Binder design against an Actinomycetes SRPBCC family protein

A tryptophan on a strand of the target stands out at this site, with phenylalanines, leucines and a proline on one hand and several arginines on the other. The target is an SRPBCC family protein from Actinomycetes, possibly a single domain of it.

Target sequence: MAFRTFQQTSVVAAGTDMVWERITDFAGINEELMPLMRMRVPRAHRGTTVANVPVGASLGRVWIFYLGFLPLDYDRLTLTELEPGSHFQEVSTMLSMRRWEHRRELRRLDDGRTEVTDTIGFEPRIRFLAGLLEPVVRHLFAHRHRRLVRHFGG

Starting binder, a 68-residue miniprotein: MRLTPEELEVLERIARRRGRSAEEVYAFVEAAEFLGLTKRHLLEAFLAQVDDLTPEEAAEFARLEASA

The predicted pose of the binder on its target:
Amino acid sequence: MAFRTFQQTSVVAAGTDMVWERITDFAGINEELMPLMRMRVPRAHRGTTVANVPVGASLGRVWIFYLGFLPLDYDRLTLTELEPGSHFQEVSTMLSMRRWEHRRELRRLDDGRTEVTDTIGFEPRIRFLAGLLEPVVRHLFAHRHRRLVRHFGG
Amino acid sequence: MRLTPEELEVLERIARRRGRSAEEVYAFVEAAEFLGLTKRHLLEAFLAQVDDLTPEEAAEFARLEASA
Repeated sequence: MAFRTFQQTSVVAAGTDMVWERITDFAGINEELMPLMRMRVPRAHRGTTVANVPVGASLGRVWIFYLGFLPLDYDRLTLTELEPGSHFQEVSTMLSMRRWEHRRELRRLDDGRTEVTDTIGFEPRIRFLAGLLEPVVRHLFAHRHRRLVRHFGG
Repeated sequence: MRLTPEELEVLERIARRRGRSAEEVYAFVEAAEFLGLTKRHLLEAFLAQVDDLTPEEAAEFARLEASA
């Protein structure tokens, strides 16, 4: 079993409600991913945010595109936890992953800033590639966190 | 997975109306083939890129999907 897990944490200069609104909106999520990738929800779910998906419900295949156009992957996105203003968790399958787990948590700091923690777990469908893919996934989340910090300020 | 020339032309027309060249569509199809996508998944991914279809385009695309 080639399951890998890691965390990425950053602090942003904004309150948790502002951060929550951005990180659950697909436009905001895509700002974190660009220019490397773009996620597109199925047409049947246009206007949906992560914050308004019923827990246990699937958004279908959320396609992921390299440089905004070339198909790279898809995420059969299923939320398993949702606490508004606090955290969400998905447990999903992807084209490349037999299992994809992603938890994003917000913690309000005493000075009014927000700590954002992503916890990622994954198992590639080609299991012996896990060691090769882990640095790639870590770089993706480091990129996402740098863009969040740039947007809100750190 | 192989698109017929006629099927590819449908994708090219839809893409061209949204400012994408035929070469970009060819690259899209090549990427989908590299990933091992079925024809059904390729069409689904292509449709995910498009914000709107005219009724004529929707009818053409539906026939294309039905053949997948």

All structures and binding effects here are predictions from modelled interfaces, not measurements. Each mutant is built on the working design, the best so far, and compared with it. Swapped residues always belong to the binder, and the residues they contact to the target.

The first mutant changes alanine 27 to isoleucine in the second helix, where the alanine grazes Leu70. With this swap, binding would probably be compromised. Isoleucine does rest against Leu70, but the backbone of binder Val50 loses a hydrogen bond to target Arg46. Other contacts are gained, so the cause is unclear.

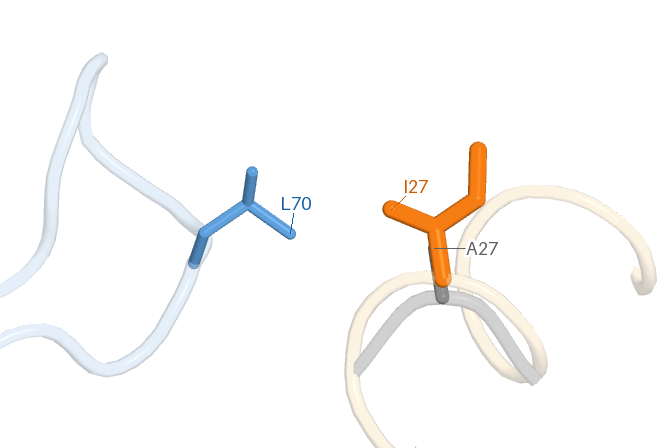
Alanine 27 to isoleucine beside Leu70, with the old side chain gray, the new one orange and target residues blue. The close-ups each come from a single predicted structure, whose polar contacts are dashed; the text goes by what most predictions agree on, which may be fewer bonds.

Next comes glutamate 44 to glutamine in the third helix. The glutamate forms a salt bridge with Arg61, and both hydrogen bonds to Trp63 and lies against it. The mutant is predicted to hold the target far more loosely, and yields no reliable pose. Glutamine is similar in size but neutral, which points to the lost charge.

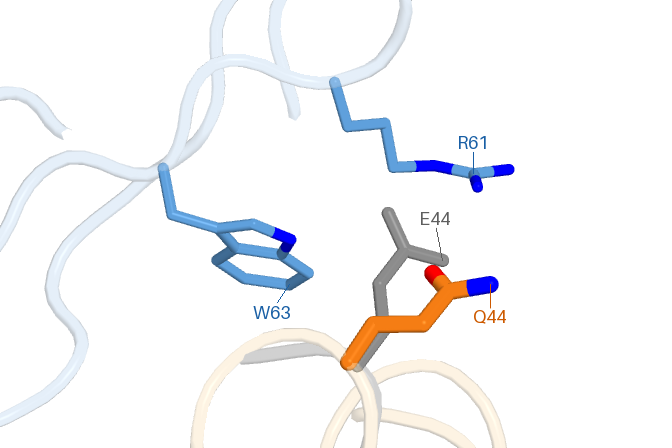
Glutamate 44 to glutamine, overlaid on the earlier pose, with Arg61 and Trp63.

Aspartate 52 to glutamate lengthens a loop residue that only brushes Arg43. Binding is expected to decrease sharply, and the complex cannot be modelled with confidence. The charge is unchanged, and so faint a contact does not explain the loss.

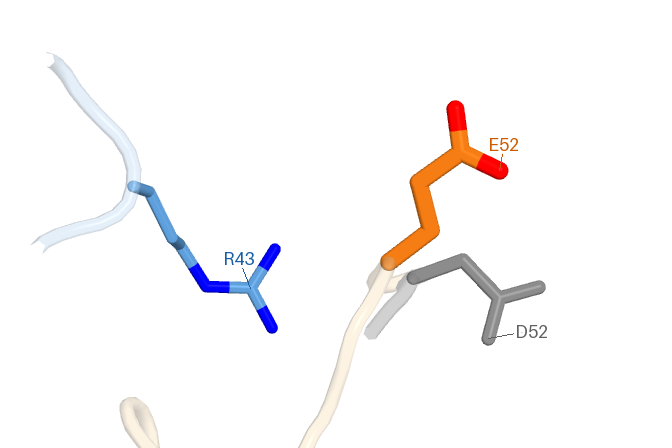
Aspartate 52 to glutamate near Arg43.

Glutamate 44 to threonine returns to the partner of Arg61 and Trp63. The predicted affinity trails that of the working design by a wide margin, with no dependable pose. Short and neutral, threonine cannot replace the salt bridge.

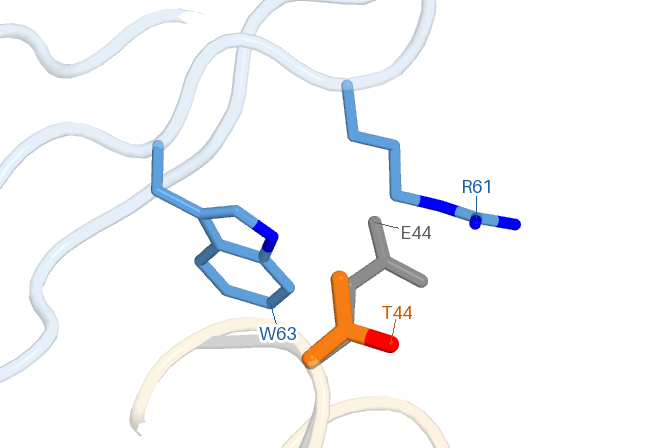
Glutamate 44 to threonine, overlaid on the earlier pose, with Arg61 and Trp63.

One mutant pairs arginine 20 to alanine with alanine 32 to valine. The loop arginine lies against Phe69, while the alanine, in the second helix, just reaches Pro71. In the model this looks like a big step backward, and no convincing pose emerges. Uncovering Phe69 may be costly, but either swap could be responsible.

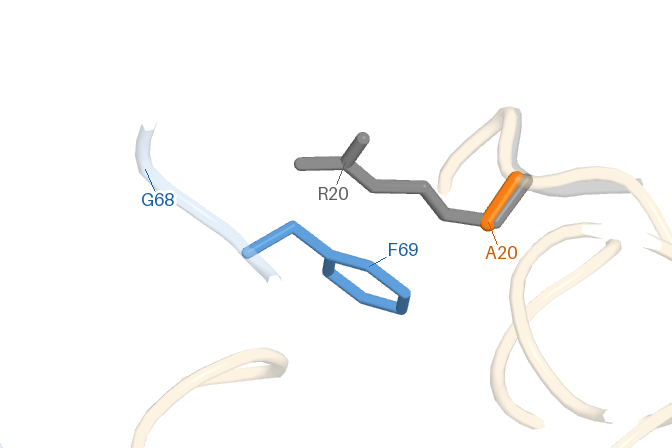
Arginine 20 to alanine, overlaid on the earlier pose, with Gly68 and Phe69.

Glutamine 49 to isoleucine comes with valine 50 to tryptophan, both in the third helix. The glutamine touches Phe65 and Phe69 and hydrogen bonds to the backbone of Gly68 and Phe69; the valine's backbone bonds to Arg43 and Arg46. It would seem the pair leaves predicted affinity much lower, with the binder's placement uncertain. Branching or bulk may crowd this helix end, though the two effects cannot be separated.

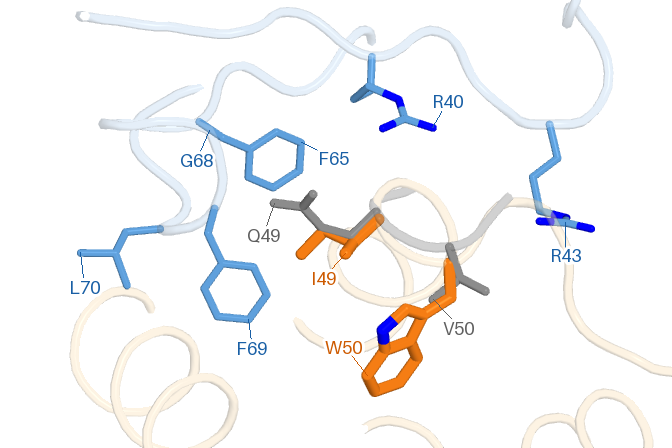
Glutamine 49 to isoleucine and valine 50 to tryptophan, overlaid on the earlier pose, with Arg43, Phe65 and Phe69.

Alanine 31 to serine and alanine 48 to serine arrive together. The former alanine sits against Leu70 and Pro71, the latter against Trp63 and Phe65. Binding would probably be improved, and both swaps enter the working design. Ser31 keeps only Pro71, while Ser48 trades its aromatic contacts for a backbone hydrogen bond to Arg40. That bond may help, but neither serine can be credited alone.

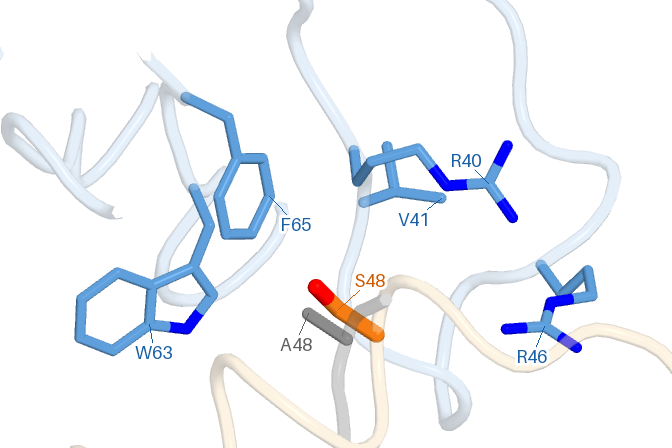
Alanine 48 to serine, with Arg40, Trp63 and Phe65.

Histidine 41 to arginine alters a third-helix residue resting on Arg61 and Trp63. The binder is predicted to hold on more loosely than the working design. The arginine keeps both contacts but brings positive charge close to Arg61 and Arg76, so repulsion is the likely cause. Binder Asp51 also loses its salt bridge to target Arg46.

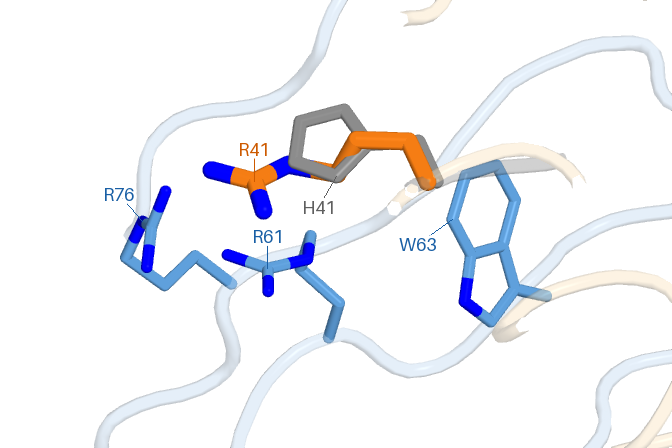
Histidine 41 to arginine, with Arg61, Trp63 and Arg76.

Glutamate 44 to serine shortens the side chain linking Arg61 and Trp63. Binding is expected to fall steeply. Serine still touches Trp63 and hydrogen bonds to it, and binder His41 picks up a hydrogen bond to Arg61. Neutral bonds apparently cannot make up for the missing salt bridge.

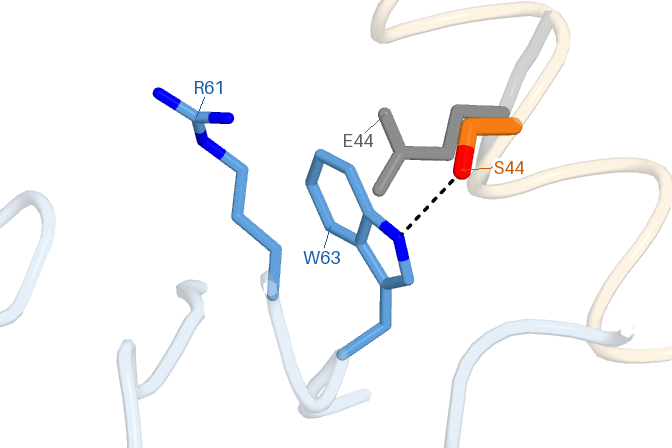
Glutamate 44 to serine, with Arg61 and Trp63.

Arginine 20 to phenylalanine replaces the side chain lying on Phe69. The computed affinity falls far short of the working design's. The new ring still meets Phe69, but binder Val50 loses its backbone bonds to target Arg43 and Arg46. A rigid ring may shift the binder where a flexible chain would adapt.

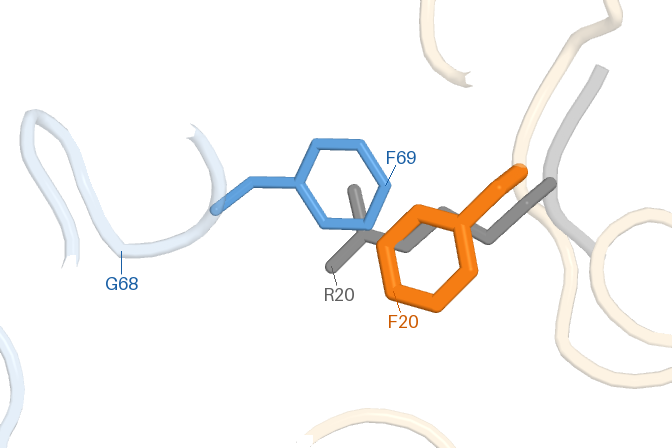
Arginine 20 to phenylalanine, with Gly68 and Phe69.

Aspartate 51 to tyrosine is combined with leucine 53 to arginine in the loop after the third helix. The aspartate forms salt bridges with Arg40 and Arg46, and the leucine leans on Arg43. The prediction looks like a major setback, with no trustworthy pose. Removing an acid and adding a base both seem ill suited to these arginines, though their shares are unknown.

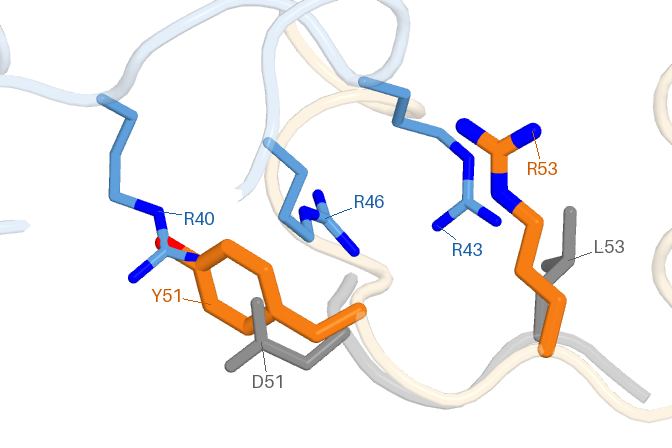
Aspartate 51 to tyrosine and leucine 53 to arginine, overlaid on the earlier pose, with Arg40, Arg43 and Arg46.

Glutamine 49 to alanine trims a residue that touches Phe65 and Phe69 and bonds to the Phe69 backbone. The swap appears to leave predicted affinity higher, and it joins the working design. Alanine still meets both rings. Binder Ser48 gives up its bond to Arg40 and settles on Trp63 and Phe65, while binder Asp52 gains a salt bridge to Arg43. A smaller side chain may let the helix seat better.

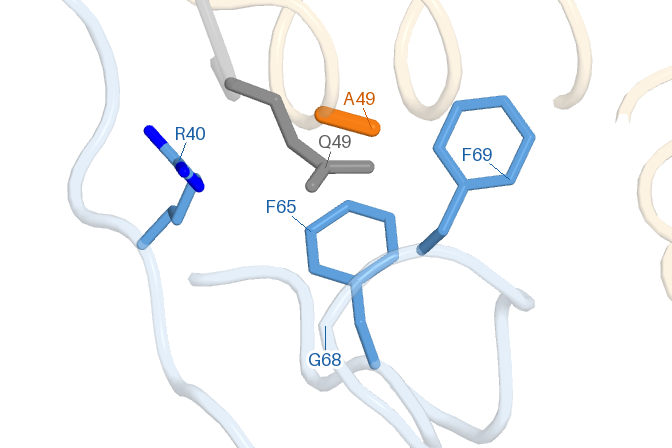
Glutamine 49 to alanine, with Arg40, Phe65, Gly68 and Phe69.

Aspartate 51 to glutamate extends the acid that pairs with Arg40 and Arg46 and whose backbone bonds to Arg43. Binding would probably be little affected, so the aspartate stays. Glutamate bridges only to Arg40, though it also lies along it, and binder Asp52 loses its bridge to Arg43. Retaining the charge may be enough.

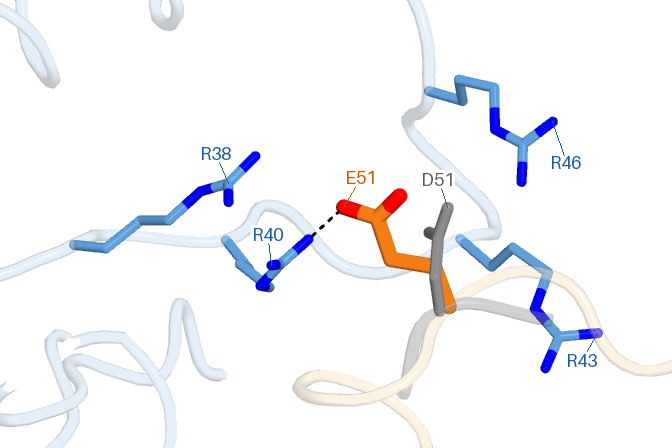
Aspartate 51 to glutamate, with Arg40, Arg43 and Arg46.

Glutamate 44 to glutamine is now made in the updated design, where the glutamate still engages Arg61 and Trp63. The modelled grip is far looser than the working design's. Glutamine hardly reaches either partner, and a new hydrogen bond from binder His41 to Arg61 does not compensate. Every neutral replacement tried here suggests that the charge matters.

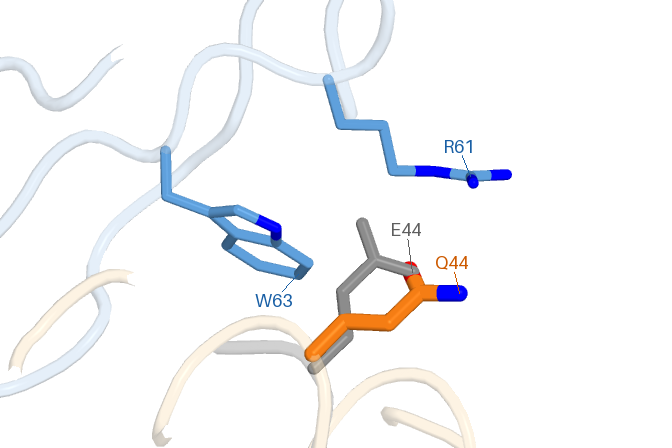
Glutamate 44 to glutamine, with Arg61 and Trp63.

Aspartate 51 to tyrosine returns, this time with aspartate 52 to glutamine. Between them, the two acids form salt bridges with Arg40, Arg46 and Arg43. Binding is expected to drop greatly, and no credible pose is found. Neutralizing the pair probably leaves the arginines without partners, although the bulk of tyrosine may contribute.

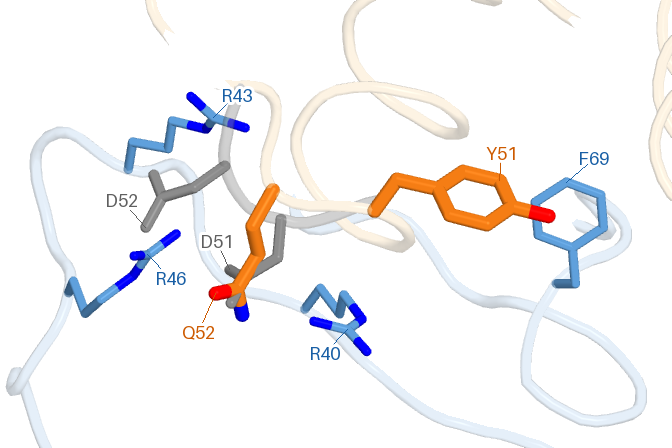
Aspartate 51 to tyrosine and aspartate 52 to glutamine, overlaid on the earlier pose, with Arg40, Arg43 and Arg46.

Arginine 20 to lysine revisits the contact with Phe69. The predicted affinity roughly equals that of the working design, which keeps its arginine. Lysine lies on the same ring, suggesting that either long, flexible, positive side chain will serve.

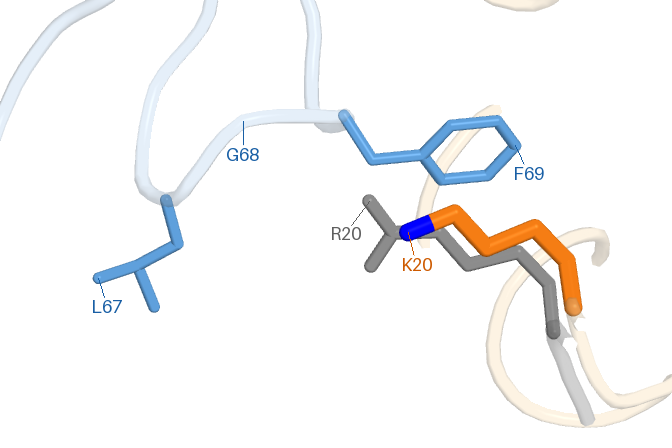
Arginine 20 to lysine, with Leu67, Gly68 and Phe69.

Alanine 32 to methionine enlarges a residue at the fringe of Pro71. In the model it looks like a wash, and the alanine remains. Methionine reaches Trp63 and Pro71, but binder Ser31 and Leu35 come off Pro71 and binder Ser48 leaves Trp63. The gains and losses plausibly cancel.

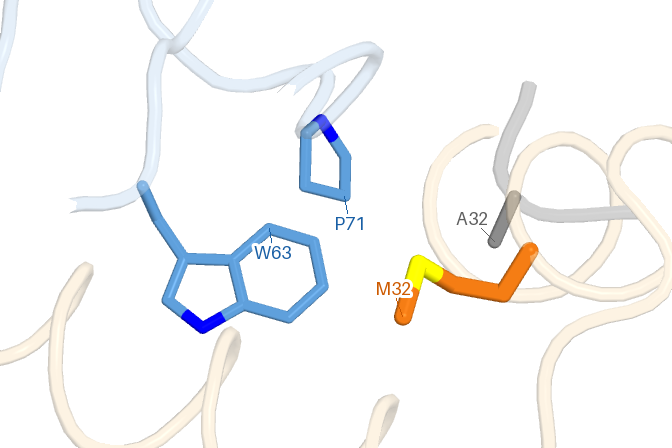
Alanine 32 to methionine, with Trp63 and Pro71.

Histidine 41 to aspartate changes the ring resting on Arg61 and Trp63. It would seem to raise the predicted affinity, and the swap is kept. Aspartate gives up the Trp63 contact but forms a salt bridge with Arg61, alongside binder Glu44. Since arginine here fares worse, charge complementarity is the likely reason.

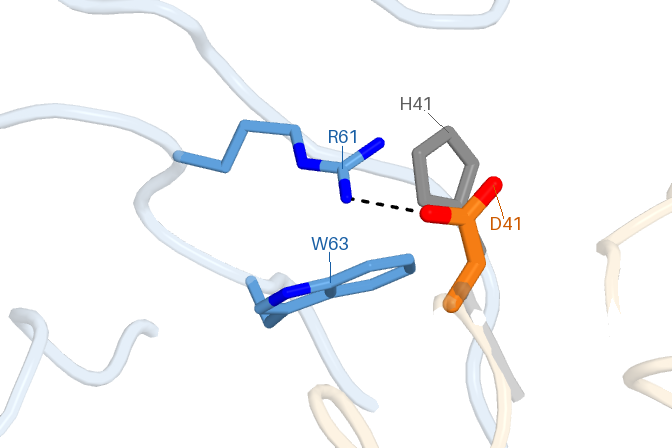
Histidine 41 to aspartate, with Arg61 and Trp63.

The best design overall carries Ser31, Asp41, Ser48 and Ala49. It has a confidently modelled interface and is predicted to bind far better than the starting binder.

Final sequence: MRLTPEELEVLERIARRRGRSAEEVYAFVESAEFLGLTKRDLLEAFLSAVDDLTPEEAAEFARLEASA

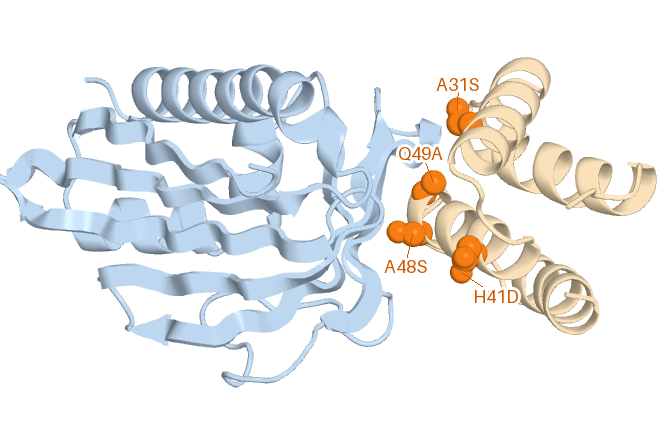
The whole final complex, with the target pale blue, the binder pale orange and side chains that differ from the start as orange spheres.

The predictions favor a binder that meets this target's arginines with acids. Binder Glu44, engaging both Arg61 and Trp63, has the strongest support, and Asp41 gives Arg61 another partner. Binder Asp51 and Asp52 serve Arg40, Arg46 and Arg43; position 51 tolerates glutamate, whereas 52 favors aspartate.

Over the target's Trp63, Phe65 and Phe69, the models favor small side chains at binder positions 48 and 49, and arginine or lysine at 20. Binder Phe28 and Leu35 cover the nonpolar patch around target Pro71 and Leu37 touches Trp63, though none of the three is varied. The predictions argue against neutralizing the acids, placing positive charge near Arg61, or putting phenylalanine at 20, and they show no benefit from added hydrophobic bulk at 27 or 32.